# Fitting a Minibinder to a MarR Family Regulator

Our target was a MarR family transcriptional regulator from Gudongella. The site took in two of its helices, a pair of strands and the loop joining those strands.

The target sequence: MDKDLMESLVRSPKLDVFSMPAEEVDKLFTQINEKMLKIYKFVLTYNDYMNTGHEYSDGVTMSMMEAHILTDICDNPNITVTMLADSWERSKSATSQTVRKLLSKGLIERKESEKSGKVFYLSHTEKGKRISDDHKRYDVLDTIKTLKVLNREMTVEEILTMFDSLDTYRTLLKQRSGK

The starting design, a 94-residue helical minibinder: MTLEEQLTAVILDFAPGELEDMVFFLLLQFLDDDDDDDELYDQVEELSEATQDPDASPEERLAAARRLARLLVDRIGGNPEFREFVRRKAARIR

This is the structural model for those sequences.
């Protein structure tokens, strides 16, 4: 889909797509689908990347997602499962299952508030803190490498715009699903 | 009071947001690793949401709270530390 077609679609009045001849619909679909398929493939690739296991010290293996959640717990004392779920925009069920994996690895522990007895939060162990610190170093280095590779094809401004555009599109999709 | 009735009362005493953290704490603390299944976590989240649903009637929220309590008692009610937790929390309602 070229720039001229994109501008036409964005600026045109409402199209009556259901009244269009099938051949015209097929052509338009093909051009739109070319762009949408890039998003689909990126989402699948990034999800696989985040779920890839990595070996850390002490024989600990974690996905990138597990390592980021551990790091949030280390950096945010008194964080709850609900806060983690909200921050990552995941269900509380999925978040709790990740937390259980971190518990089983001895990286975090459960706490109950002494004052009210109604606040249930998470804290790191010493082992969890060490592995979180290792993850931060790995993630910073990996991110710098990624940005340098992207900068071979994109300006810094284009890279920054990409991040902002992804956030805008995410917000739109949340509104449409009623989330 | 039965354990299920005590837990129902405890569930109804928690505010929205507080309930889900408490219920997931119960699974994380008292559920045996061998009994862990992903569907249980989904069921617990669904029933917690139903218990707190502002569009539901009080009767519907009470029914959801009872179902949540029964599910938890069925899965972790044999754990003596869980039973003590429930007794302690129920005692604080009074």

All structures and binding effects here, however believable, were predicted rather than measured. At each step, a script changed the best design so far, which we will call the incumbent, and the variant was compared with it.

## The polar contacts of binder helices 2 and 3

Step 1 paired D21I with E45T, and it would seem that this left predicted affinity far lower. The binder's Asp21 had hydrogen-bonded to the target's Thr80 and Thr82 and to the backbone of Val81 and Thr82. Its Glu45 had bonded to the target backbone at Lys92 and Ser93.

The variant could not be placed reliably on the target. Isoleucine has no hydrogen-bonding side chain and threonine lacks glutamate's reach, so either change could have been responsible.

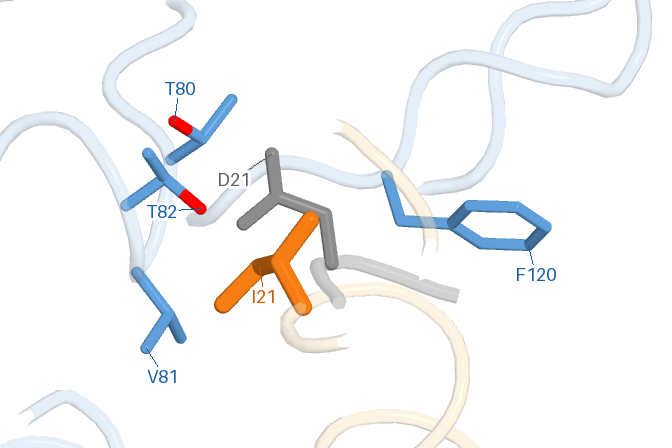
D21I beside target Thr80, Val81 and Thr82, with the variant laid onto the earlier pose, the old side chain gray, the new one orange and target residues blue. In every panel, a dashed line is a polar contact in that particular model; the text goes by what most predictions agree on, which may be fewer bonds.

After step 2, D38N with Y41M, the binder was predicted to hold on more loosely than the incumbent. Its Asn38 gained a hydrogen bond to the target's Gln97, where aspartate had only rested. But its Tyr41 had lain across target Ser93, Ser96 and Gln97 and bonded to Arg100, whereas methionine touched only Ser93. Hydrogen bonds from binder Gln29 and Leu31 to target Arg110 and Arg100 also disappeared. The new bond apparently could not offset those losses.

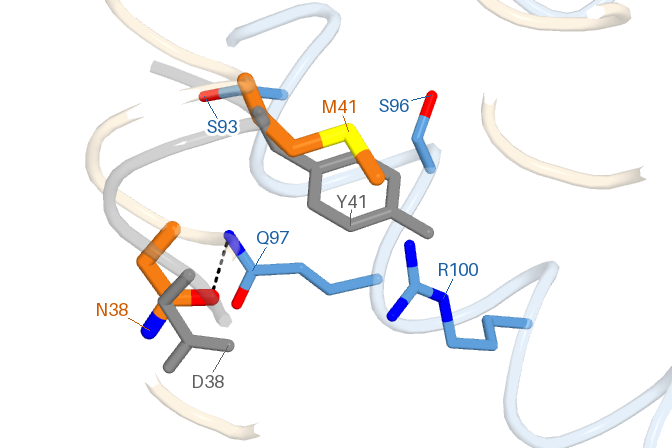
Y41M and D38N with target Ser93, Ser96, Gln97 and Arg100.

In step 3, the modelled interface after D13Y and E45A was plausibly far less stable. The binder's Asp13 had held target Lys118 through a salt bridge and a backbone hydrogen bond, while tyrosine merely leaned against it. Binder Ala45 made no lasting contact at all. Although the binder's Glu18 picked up a salt bridge to Lys118, the design had given up two interacting carboxylates, and we could not divide the cost between them.

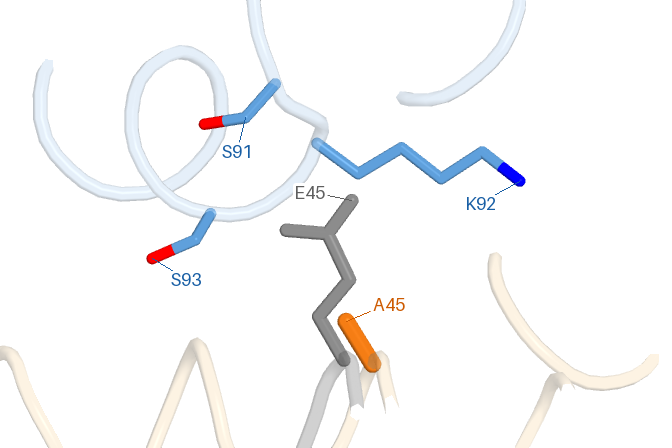
E45A with target Ser91, Lys92 and Ser93.

## Around the target's Arg100, Arg110 and Phe120

Step 4, F25L, appeared to leave computed affinity far lower. The binder's Phe25 had sat against Arg110 and Phe120 on the target's strands, and with leucine no dependable binding arrangement emerged. A flat ring suits both an arginine's guanidinium group and another ring, so being hydrophobic was probably not enough here.

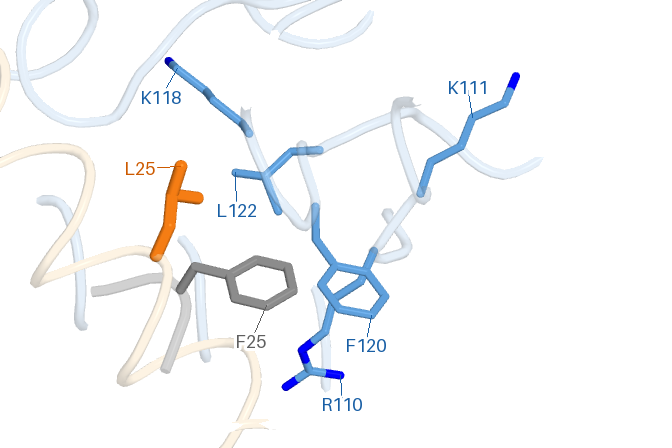
F25L with target Arg110, Lys118, Phe120 and Leu122.

After D36W in step 5, the binder was expected to grip less tightly than the incumbent. Asp36, in a binder loop, had formed a salt bridge with target Arg100. Tryptophan touched both Arg100 and Gln97 but offered no opposite charge. New hydrogen bonds appeared elsewhere, while binder Phe24 lost contact with target Ser93 and Ser96. Either the missing charge or that rearrangement may have outweighed the gains.

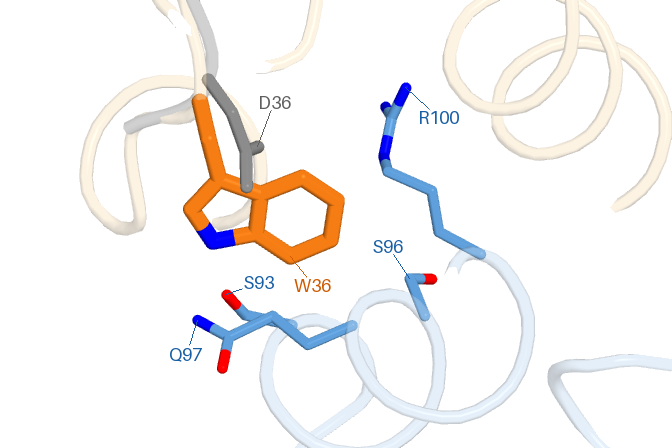
D36W with target Gln97 and Arg100, the old binder laid onto the new pose.

Step 6 tried F25Q, and the predicted interface was far less stable. As with leucine, the binder found no convincing position. Glutamine's amide is flat and can accept a hydrogen bond from arginine, yet it seemingly could not stand in for the ring against target Arg110 and Phe120.

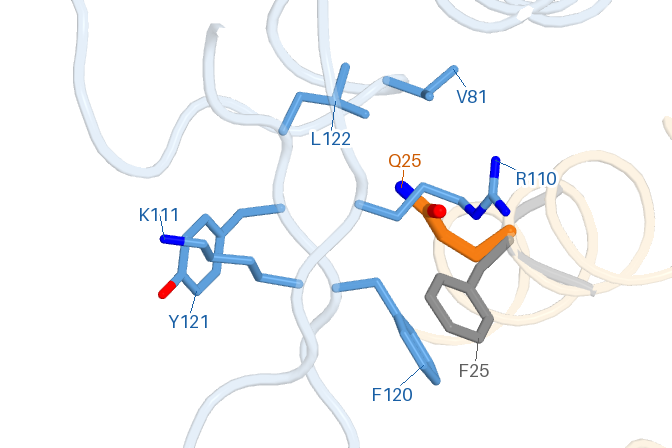
F25Q with target Val81, Arg110, Phe120 and Leu122.

It would seem that Y41T, in step 7, left modelled affinity lower. Like methionine earlier, threonine reached only the target's Ser93, giving up Ser96, Gln97 and the hydrogen bond to Arg100. Binder Asp38 also came away from Gln97. This time the change stood alone, suggesting that tyrosine mattered for its ability to span this target helix and put a hydroxyl at the far end.

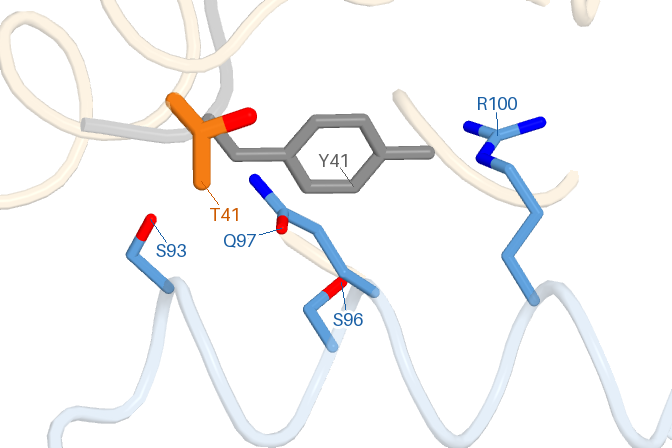
Y41T with target Ser93, Ser96, Gln97 and Arg100.

After step 8, F25Y with Q29T, the binder was predicted to hold on more tightly than the incumbent, and both changes were carried forward. Binder Tyr25 rested on target Arg110 and Phe120 just as phenylalanine had, and Thr29 kept glutamine's contact and hydrogen bond with Arg110.

The contacts therefore did not explain the gain, and neither change could claim it alone. Still, tyrosine had preserved the aromatic ring that leucine and glutamine removed.

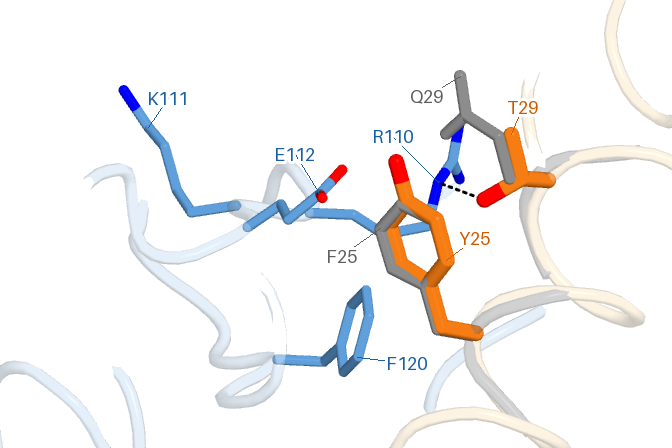
F25Y and Q29T with target Arg110, Lys111, Glu112 and Phe120.

## The target backbone at Thr82, Lys92 and Ser93

Step 9 made D21I alone on the new incumbent, and the computed interface was plausibly far less stable. The binder's Asp21 had touched target Thr80 and hydrogen-bonded to both the side chain and backbone of Thr82. With isoleucine there was again no trustworthy complex. This change was sufficient by itself, probably because it set a hydrocarbon against polar groups that needed a partner.

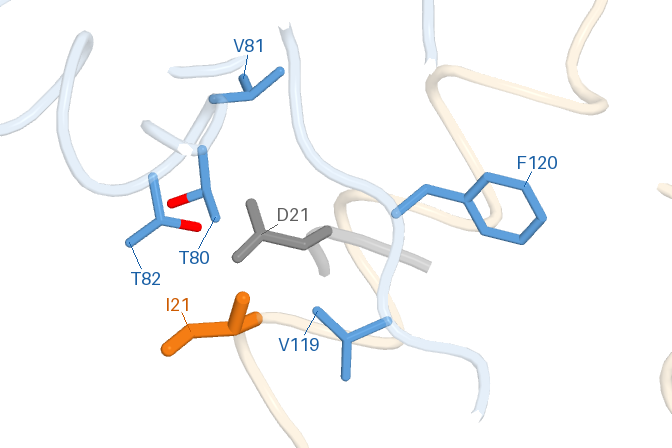
D21I with target Thr80, Val81 and Thr82.

Step 10 combined E18R with E45D, which seemed to leave predicted affinity far lower. Binder position 18 only grazed the target before and after. Asp45 just brushed target Lys92 and Ser93, losing glutamate's bonds to their backbone, and binder Leu28 lost contact with target Val99.

Aspartate keeps the charge but is one carbon shorter, so reach may have mattered. However, Arg18 also brought a positive charge near target Lys118, and the two effects could not be separated.

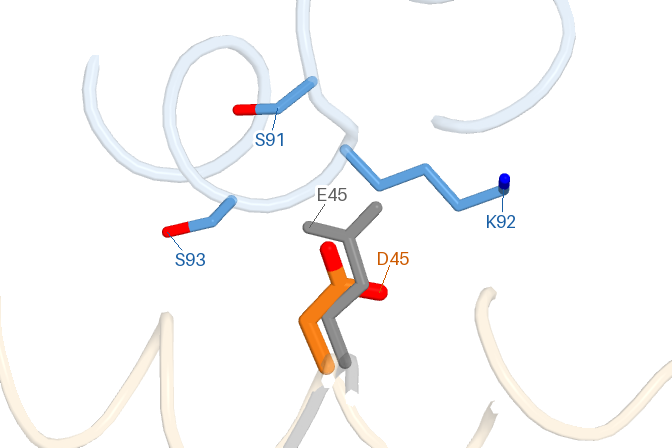
E45D with target Ser91, Lys92 and Ser93.

## The face of binder helix 2 and its neighbours

After F24T in step 11, the binder's expected hold was looser than the incumbent's. Its Phe24 had covered target Lys92, Ser93 and Ser96. Threonine touched Val81 instead, and binder Leu28 again parted from target Val99. The small side chain presumably could not cover the same stretch of helix.

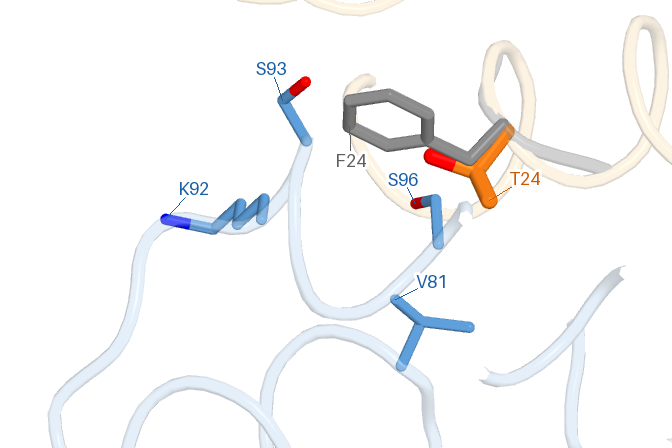
F24T with target Val81, Lys92, Ser93 and Ser96.

With T29I in step 12, the modelled interface was far less stable. Isoleucine still lay against target Arg110, but the hydrogen bond was gone. Threonine and isoleucine branch in the same way, which made this an informative comparison. Glutamine and threonine had both offered that arginine an oxygen, and this was likely what the position needed.

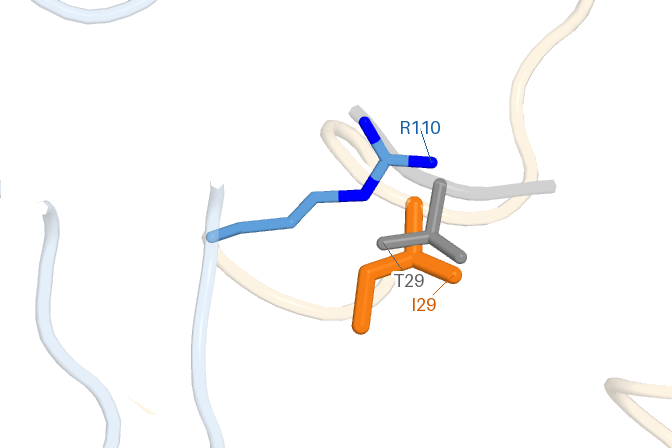
T29I with target Arg110.

It would seem that step 13, F14Y with F24H, left computed affinity far lower. Binder Tyr14 kept the old contacts with target Lys118 and Phe120. Binder His24 stayed against target Lys92 and Ser96, even hydrogen-bonding to the latter, but lost Ser93.

Nearby, binder Asp38 traded packing for a hydrogen bond to target Gln97, while Asp42 and Glu45 lost backbone-mediated bonds to target Ser93 and Lys92, respectively. Disturbing that patch may have been costly, though the change at position 14 could not be ruled out.

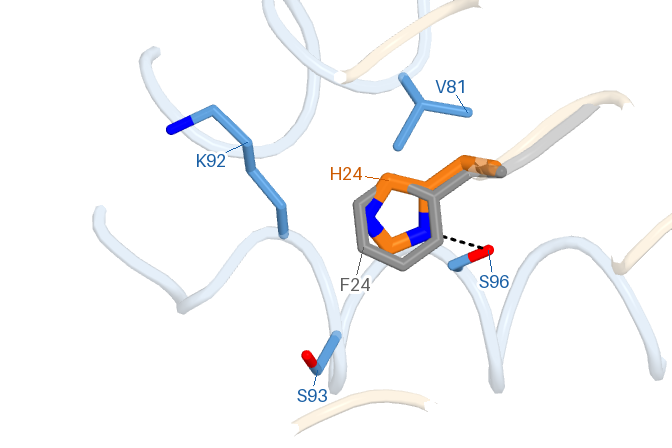
F24H with target Val81, Lys92, Ser93 and Ser96.

After L28W in step 14, the binder was predicted to hold on more tightly, and this variant became the incumbent. Leucine had touched the target's Val99, Arg100 and Leu103. Tryptophan kept those, extended to Val81, Ser96, Arg110 and Leu122, and hydrogen-bonded to the side chain and backbone of Ser96.

Leucine had apparently left room in a hollow between the target's helices and strands. An indole suits such a place, with a broad surface for the hydrophobic walls and an NH for a polar rim.

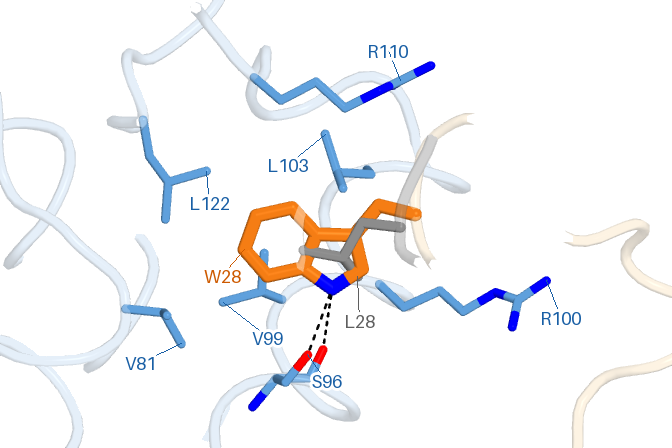
L28W with target Val81, Ser96, Val99, Arg100, Leu103, Arg110 and Leu122.

In step 15, the modelled interface after D38P was plausibly about as stable as before, so the incumbent stayed. Asp38, in binder helix 3, had rested against target Gln97, whereas proline only skimmed Gln97 and Ser93. That contact probably contributed little.

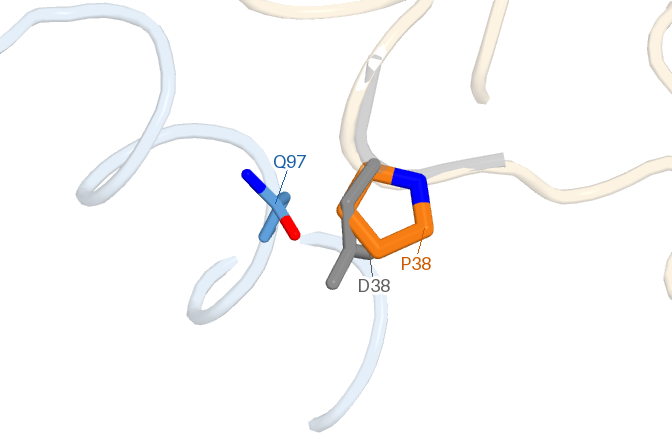
D38P with target Gln97.

## The interface as a whole

The best design came from step 14 and carried F25Y, L28W and Q29T. It was predicted to bind far better than the starting design, with a confidently modelled interface.

Its sequence: MTLEEQLTAVILDFAPGELEDMVFYLLWTFLDDDDDDDELYDQVEELSEATQDPDASPEERLAAARRLARLLVDRIGGNPEFREFVRRKAARIR

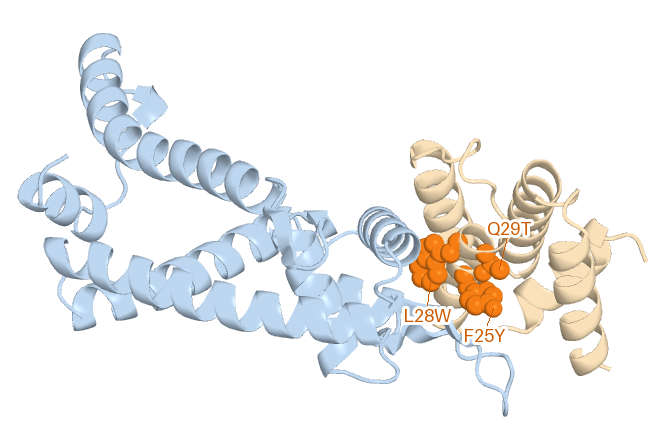
The final complex, with the target pale blue, the binder pale orange and the side chains from F25Y, L28W and Q29T as orange spheres.

So what did this target want? The predictions favored an aromatic face on binder helix 2: phenylalanine at 24 along the target helix, phenylalanine or tyrosine at 25 against target Arg110 and Phe120, and tryptophan at 28 between the target's helices and strands.

Around that face, they favored well-placed polar groups on the binder: aspartate at 21 for target Thr82, a hydrogen-bonding side chain at 29 for Arg110, and aspartate at 36 and tyrosine at 41 for Arg100. Glutamate at 45 also looked worth keeping for the target backbone at Lys92 and Ser93, although it was never changed alone. Position 38 appeared more forgiving.

The predictions argued against trading those rings for smaller or nonaromatic side chains, and against replacing those polar partners with hydrophobic ones. Extra bulk was favored where it appeared to fill spare room, but not where it cost a salt bridge.